Q: An arginine juts from a strand at the site in question, amid largely nonpolar neighbors. The target is a nuclear transport factor 2 family protein from Novosphingobium: MLSSTAKVLFLSSTLAALTLPGLAQAAPATPVSAAAPAAANAAARTQLQARYTELKAAMESRSAPRIKALLAPGFTSTQLSGKTIDADAMVSELAQVPRDPNRHTTTTLGKVTIEGKTAHVEQTMTASATVKAKDGKSHAMELIAVSQDTWINTPKGWLMASTTSEDMTVKGDGKILRHAHIGDPAVRQAANPNGTMGPKMEGR

The starting design is a 78-residue minibinder: MSAFEKIKEVLKKNMPDDLADFREIIIAFLNQFENDEKFLKKVLKFLEKAPKEAKKSGKDPSDELVFDFYELLAYLSS

Structure prediction before any mutation:
Amino acid sequence: MLSSTAKVLFLSSTLAALTLPGLAQAAPATPVSAAAPAAANAAARTQLQARYTELKAAMESRSAPRIKALLAPGFTSTQLSGKTIDADAMVSELAQVPRDPNRHTTTTLGKVTIEGKTAHVEQTMTASATVKAKDGKSHAMELIAVSQDTWINTPKGWLMASTTSEDMTVKGDGKILRHAHIGDPAVRQAANPNGTMGPKMEGR
Amino acid sequence: MSAFEKIKEVLKKNMPDDLADFREIIIAFLNQFENDEKFLKKVLKFLEKAPKEAKKSGKDPSDELVFDFYELLAYLSS
């Protein structure tokens, strides 16, 4: 059905992070053992950003061999519903998807934590588009997706071992229309401070 | 009745007026595929499951449709 393919395909932008020796010296509050040298973390971050870019290109090509070459054995994707699928299911679902050349996406890596050969990456992806209703009205749509990804460093480089969709927000015309968190399909925005009534009609 | 019109009915029935803006975004997004009846029939079949599954689990149908739309958007954005 639906897959984590969109989480992966939302990865298009690389932050050009220039790591200066002064940056490591300017953040002394970081625990030494947990922080690993700043230059090593910056190198891993740069490598992982390149892997996200490469994975996006592979997904756009719809090439099963290219996509799977970037995935570790036993790869899993966990959707917002909590449902887990494997690489074969992800590739099969992707093959059914029309391409959308007009979607604009950016990707930002948040926290990157290295533990031996494993990297844990918080990824935030923003996709935006103008969508047009049949009556000709245009709406600005924005999807903001957060995932927690695990990568394994191998002789072939970094391979994605898992991705878990954690949080998604839809904005329409600048307003948050809906927010969803993994494992809780019933999450709703809080009503205004006047009790149970929100800014929208109370009919449900 | 077309698949697109049936999709709009499913959304209107199961997404009350406090979700009208979200419903309109879904409709506007799907409008770009209005001439692909085969695809829209797949979307319709997918979206019709959410109210039934929500009732089985005691959940709000509108919340299940939100998750189904997120999954649909992921599917269509690939």

What kind of evidence is there?

A: Every structure and binding effect here comes from computation, not measurement. The starting design, our first baseline, has no reliably predicted position on the target.

Q: So the binder's loop residues Asp18 and Ser78 have no known partners. I'm worried Asp18Gln+Ser78Asp might wreck binding. Should I be?

A: Yes, binding is predicted to worsen. The mutant finds no dependable pose either, so contacts cannot say why.

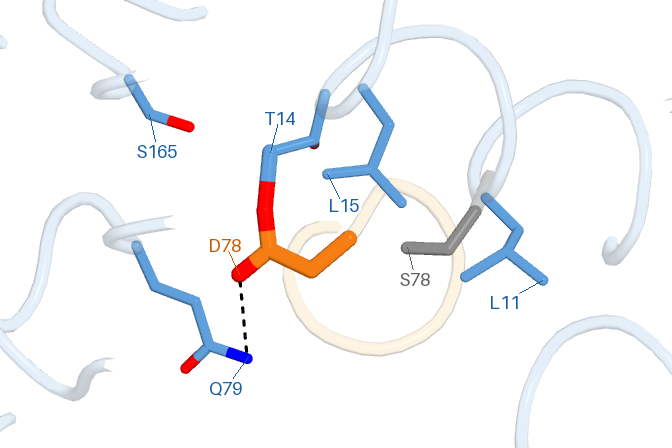
Ser78Asp near the target's Gln79 and Ser165, with the old binder overlaid on the mutant's pose (old side chain gray, new orange, target residues blue). Throughout, dashed lines are the polar contacts of just the one model drawn; a bond that most other predictions lack is treated as absent in the text.

Q: Should I expect Ala28Tyr+Asn31Glu+Phe67Lys+Ser77Asp, at helical positions also without known partners, to boost binding?

A: No, expect a decline. The pose stays unresolved, and none of the four edits can be singled out.

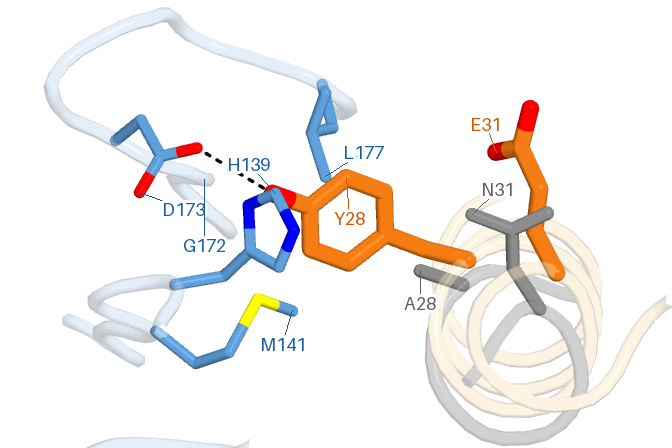
Ala28Tyr and Asn31Glu near the target's His139, Met141 and Leu177, with the old binder overlaid on the mutant's pose.

Q: Is Leu19Phe+Phe67Leu, in a loop and helix 4 of the still unplaced binder, harmful or helpful?

A: Very helpful, apparently: predicted binding improves greatly, and this becomes the baseline. A clear pose emerges, with Leu67 against the target's Leu80 and Ser81, and Phe19 grazing its Arg178. The smaller leucine may let helix 4 settle, though the two edits share the credit.

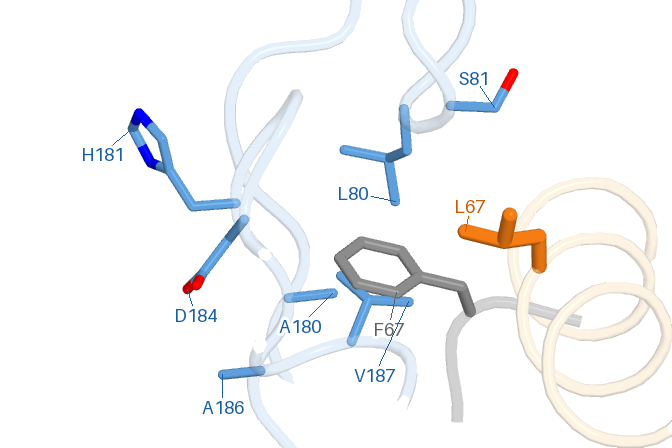
Phe67Leu beside the target's Leu80 and Ser81.

Q: Besides that light Phe19 contact, the binder's Leu76 rests on the target's Val97 and Asp100, bonding to the latter backbone to backbone. Describe the change in predicted affinity from Phe19Val+Leu76His.

A: Predicted affinity falls sharply. Val19 has no lasting partner, while His76 leaves Val97 and hydrogen-bonds to the backbone of the target's Pro98. The binder shifts and loses other contacts with Arg178. Either a smaller residue at 19 or a more polar one at 76 could be responsible.

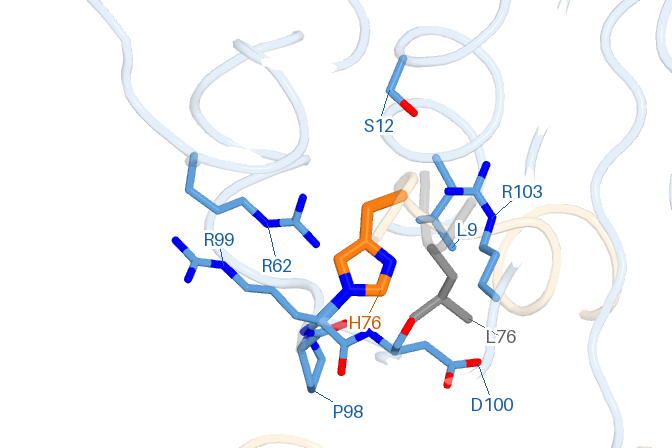
Leu76His beside the target's Pro98 and Asp100.

Q: The binder's Ala28 meets the target's Val131 and Ala133, and Phe46 meets nothing consistently. Its Tyr70 lies across the target's Leu80, Met168, Val170, Arg178 and Ala180, while Ser77 bonds to Arg103 and Thr105 and touches Met125. Should I worry about Ala28Phe+Phe46Arg+Tyr70Arg+Ser77Arg?

A: Yes, binding is predicted to worsen greatly, with no trustworthy pose left. Putting a positive charge on Tyr70's mostly greasy patch, next to an arginine, is one plausible cause among several.

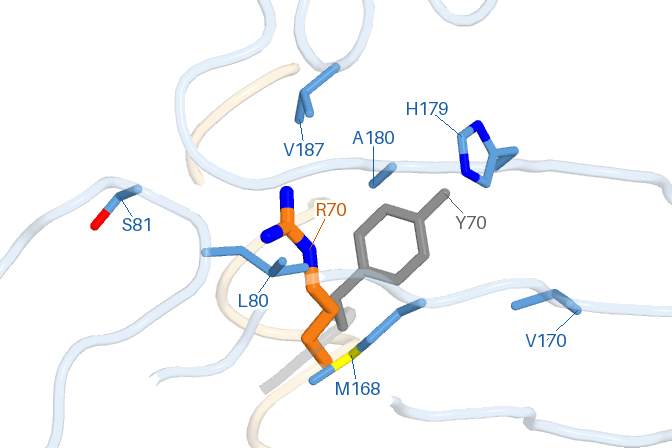
Tyr70Arg near the target's Met168, Val170 and Ala180, with the mutant overlaid on the baseline's pose.

Q: Should I expect Leu76Ile alone, at that contact with the target's Val97 and Asp100, to boost binding?

A: Yes, a boost is likely, and the edit is kept. Ile76 retains those contacts and adds a backbone hydrogen bond to the target's Arg103, although the binder's Ser78 loses one to Glu60. A differently branched, equally nonpolar side chain may seat the helix end better.

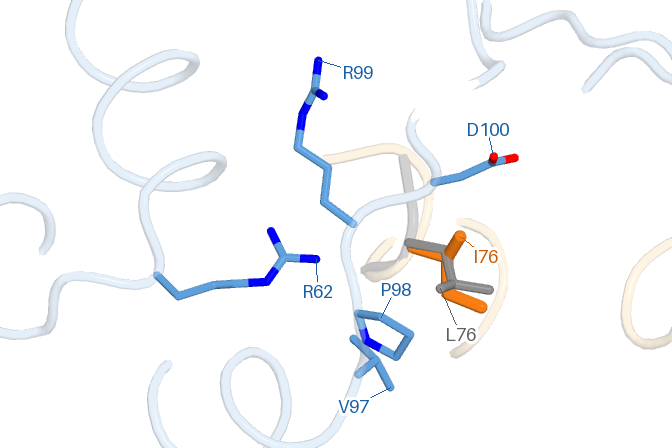
Leu76Ile beside the target's Val97 and Asp100.

Q: In helix 2, the binder's Phe22 covers the target's Val170 and Arg178, and Ala28 touches Val131 and Ala133. Is Phe22His+Ala28Gly harmful or helpful?

A: Very harmful, apparently; the prediction no longer places the binder reliably. Both edits reduce nonpolar surface, and glycine may also loosen the helix.

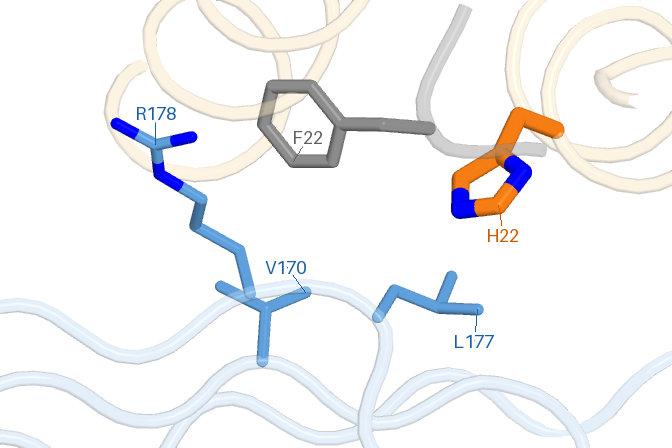
Phe22His near the target's Val170, Leu177 and Arg178.

Q: The binder's Leu67 sits against the target's Leu80 and Ser81. How does predicted affinity change with Leu67Trp?

A: It falls. Trp67 also reaches the target's Pro185 and Ala186, but the binder moves, and its Asp18 and Phe19 lose Arg178. Since phenylalanine here also belonged to poorer designs, a large ring may fit badly.

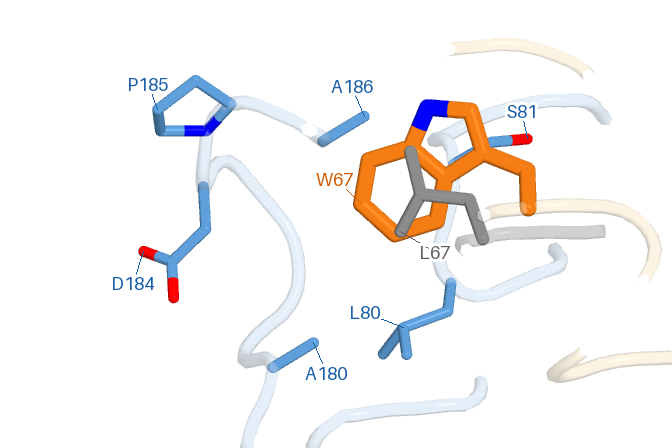
Leu67Trp among the target's Leu80, Ser81, Pro185 and Ala186.

Q: The binder's Asp18 bonds through its backbone to the target's Arg178, Phe29 contacts Val131 and Met141, and Glu71 contacts Gln79; its Ser62 has no regular partner. Might Asp18Thr+Phe29Ala+Ser62Thr+Glu71Arg wreck binding?

A: Yes, a large loss is predicted, and the pose becomes uncertain. Removing Phe29's ring from a hydrophobic patch is a suspect, as is reversing the charge at 71.

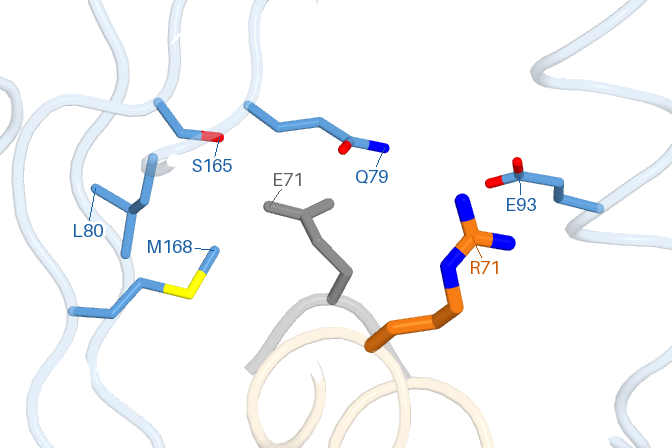
Glu71Arg near the target's Gln79 and Ser165, with the mutant overlaid on the baseline's pose.

Q: The binder's loop residue Lys59 holds nothing steadily. Its Ser77 touches the target's Met125 and bonds through its backbone to Arg103 and Thr105. Should I expect a boost from Lys59Arg+Ser77Ala?

A: Yes, one is predicted, and both edits join the baseline. Arg59 hydrogen-bonds to the backbone of the target's Ser81 and Val187, a job suited to arginine's several donors. Ala77 keeps serine's contacts, suggesting the hydroxyl is dispensable.

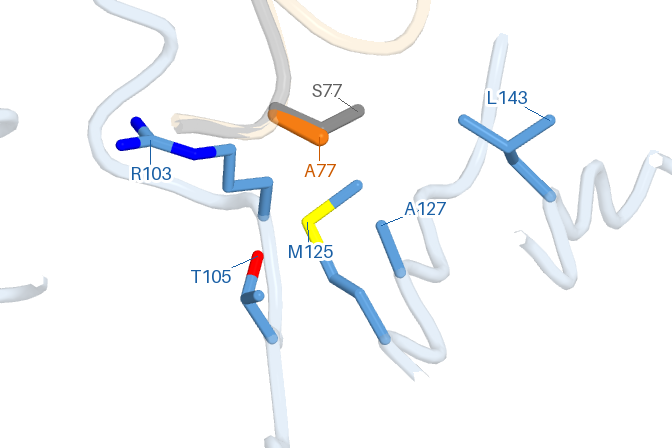
Ser77Ala beside the target's Arg103, Thr105 and Met125.

Q: The binder's Gln32 brushes the target's Asp100 and Val131, and Glu64 brushes Ser81. Is Gln32Ile+Glu64Asp harmful or helpful?

A: Very harmful, by prediction. Ile32 presses more firmly on the same partners, and Asp64 loses touch. The binder shifts, pulling its Phe22 off the target's Val170 and Leu177, which may outweigh the local gain.

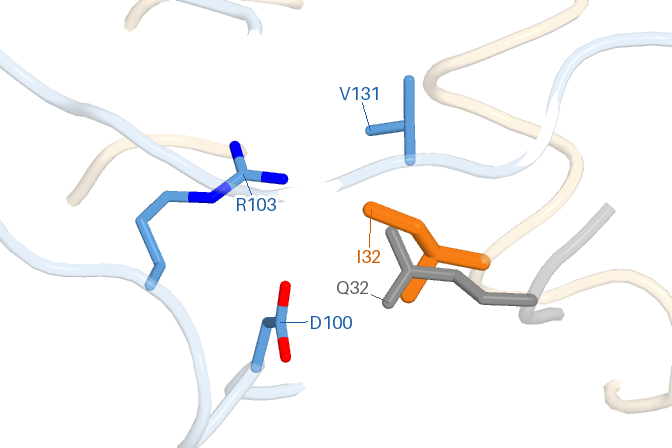
Gln32Ile beside the target's Asp100 and Val131.

Q: The binder's Lys8, in helix 1, has no stable partner, while Val66 leans on the target's Arg178 and Met201. Describe the predicted effect of Lys8Glu+Val66Ser.

A: Predicted affinity rises, giving a new baseline. Glu8 forms a salt bridge with the target's Lys134, and Ser66 hydrogen-bonds to Arg178. In the shifted pose, the binder's Ser62 also bonds to Arg178, and Asp63 pairs with its charge. Both edits plausibly help by offering oxygen partners to positive side chains.

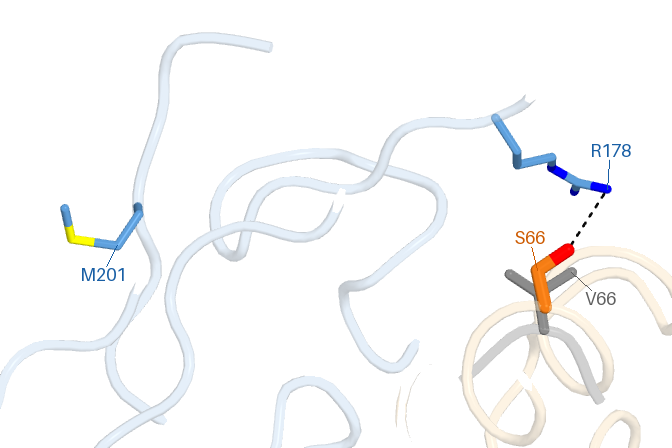
Val66Ser with the target's Arg178 and Met201.

Q: The binder's Asn31 bonds to the backbone of the target's Lys132, and Glu64 is now free of the target. Should Asn31Tyr+Glu64Tyr worry me?

A: Yes, binding is predicted to be much worse. Tyr31 lies against the target's Ala133 and Lys134, while Tyr64 finds no partner. The pose moves, breaking the binder's Glu8 salt bridge and Arg59's bond to the target's Ser81. This mutant alone cannot separate the two edits.

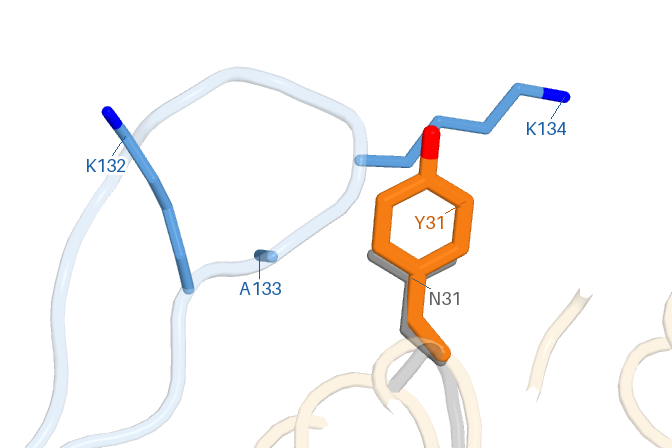
Asn31Tyr beside the target's Lys132, Ala133 and Lys134.

Q: In helix 3, the binder's Lys42 just reaches the target's Gln96. With Glu64 still unpartnered, should I expect Lys42Phe+Glu64Tyr to boost binding?

A: No, expect a decline. Phe42 rests on Gln96 and Tyr64 skims the target's Arg178, but the binder shifts and its Arg59 again releases Ser81. That repeated loss casts suspicion on Tyr64.

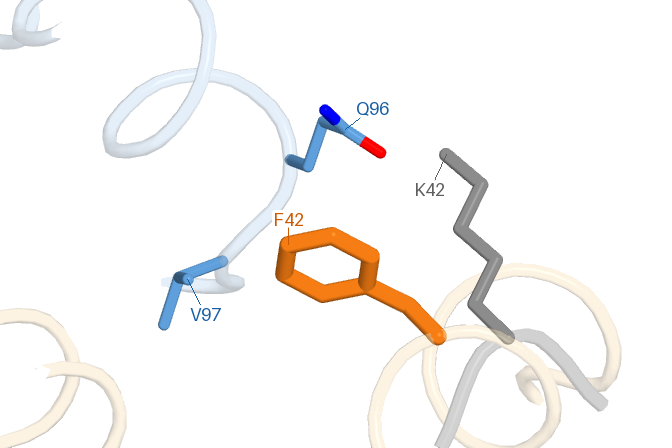
Lys42Phe beside the target's Gln96 and Val97.

Q: The binder's Asp18 now lacks a partner, Asp21 contacts the target's Leu177, and Asn31 and Lys42 still meet Lys132 and Gln96. Is Asp18Glu+Asp21Gly+Asn31Tyr+Lys42Phe harmful or helpful?

A: Helpful, the predictions say, and all four carry forward. Glu18 stays unpartnered, and Gly21 hardly reaches Leu177. Tyr31 covers the target's Ala133 and Lys134, Phe42 covers Gln96, and the binder's Gln32 takes over the bond to Lys132, though Glu8's salt bridge goes. The rings may add useful buried surface, but no edit is isolated.

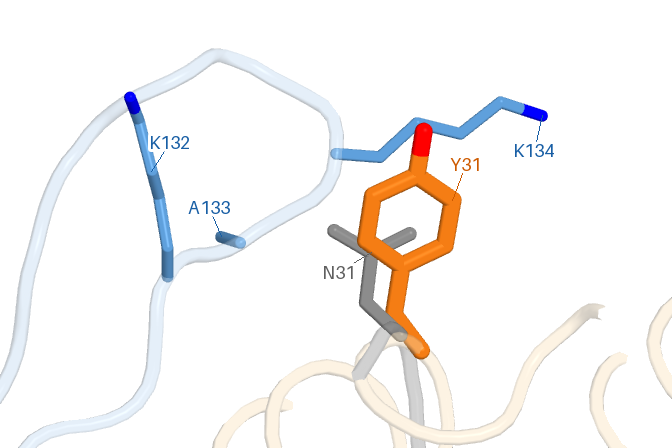
Asn31Tyr next to the target's Lys132, Ala133 and Lys134.

Q: The binder's Leu72 grazes the target's Val97, while Ala77 touches Met125 and bonds to Arg103 and Thr105. What happens to predicted affinity with Leu72Met+Ala77Leu?

A: It falls. Met72 loses contact. Leu77 reaches the target's Ala127, Met141 and Leu143, but gives up the backbone bond to Arg103, and the binder's Ser78 leaves Met59. Extra bulk may displace the helix end.

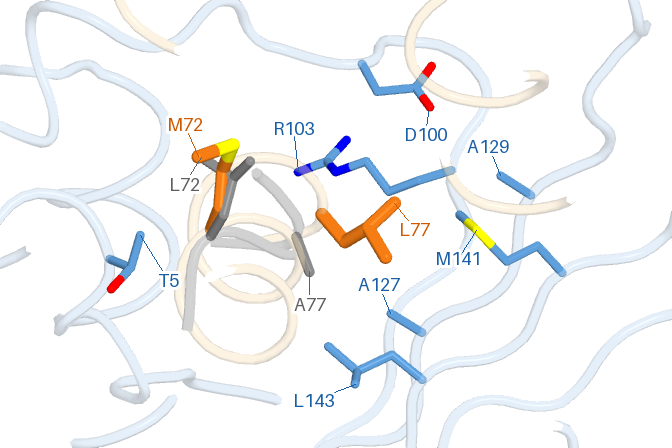
Ala77Leu and Leu72Met, with the target's Arg103, Ala127, Met141 and Leu143.

Q: The binder's Glu64 still has no steady partner. Should I worry about Glu64Tyr by itself?

A: Yes, binding is predicted to worsen. Tyr64 touches the target's Ala190, but the binder's Arg59 loses its bonds to Ser81 and Val187. All three Tyr64 mutants lose that Ser81 bond, so the ring probably disturbs this anchor.

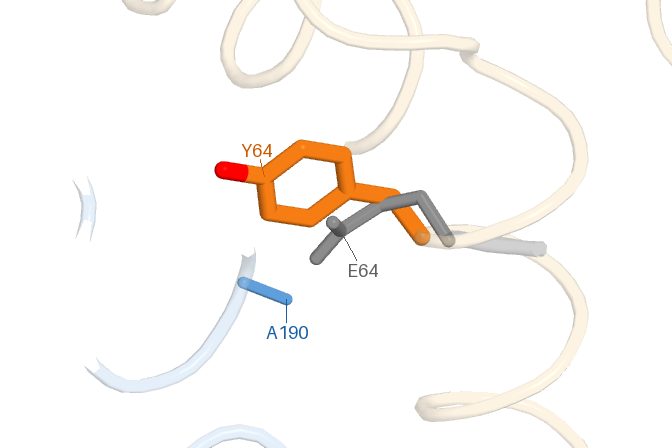
Glu64Tyr beside the target's Ala190.

Q: Which design comes out best?

A: The baseline completed by Asp18Glu+Asp21Gly+Asn31Tyr+Lys42Phe, with a confidently modelled interface and far better predicted binding than the start: MSAFEKIEEVLKKNMPDEFAGFREIIIAFLYQFENDEKFLKFVLKFLEKAPKEAKKSGRDPSDELSLDFYELLAYIAS

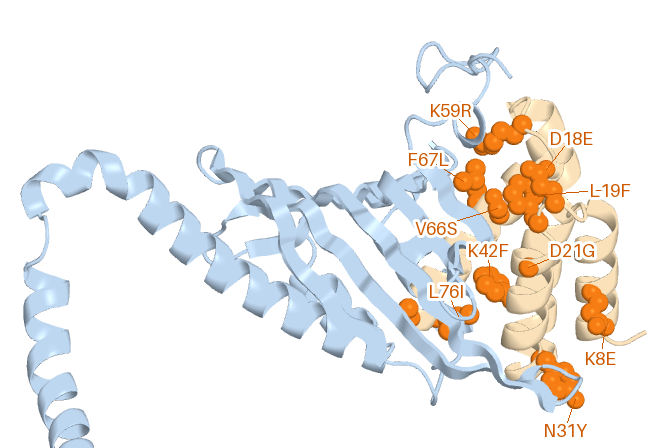
The final complex, target pale blue and binder pale orange, with side chains that differ from the start as orange spheres.

Q: What does this target want from a binder?

A: The predictions favor surrounding the target's Arg178 with aromatic rings, at binder positions 19, 22 and 70, and oxygen partners, from Ser62, Asp63 and Ser66. The binder's Ile25 and Phe29 cover the target's Met141, with Tyr31 nearby on Ala133 and Lys134. Its Phe33, Phe39, Phe42, Tyr75 and Ile76 supply hydrophobic surface along the target's stretch from Met90 to Asp100.

Elsewhere on the binder, they favor arginine at 59 to bond with target backbone, leucine at 67, and a small residue at 77. They disfavor tryptophan at 67, tyrosine at 64 and, less certainly because those edits came in groups, bulk at 77 or loss of the rings at 19, 22, 29 and 70. A new local contact tends not to pay when it dislodges these anchors.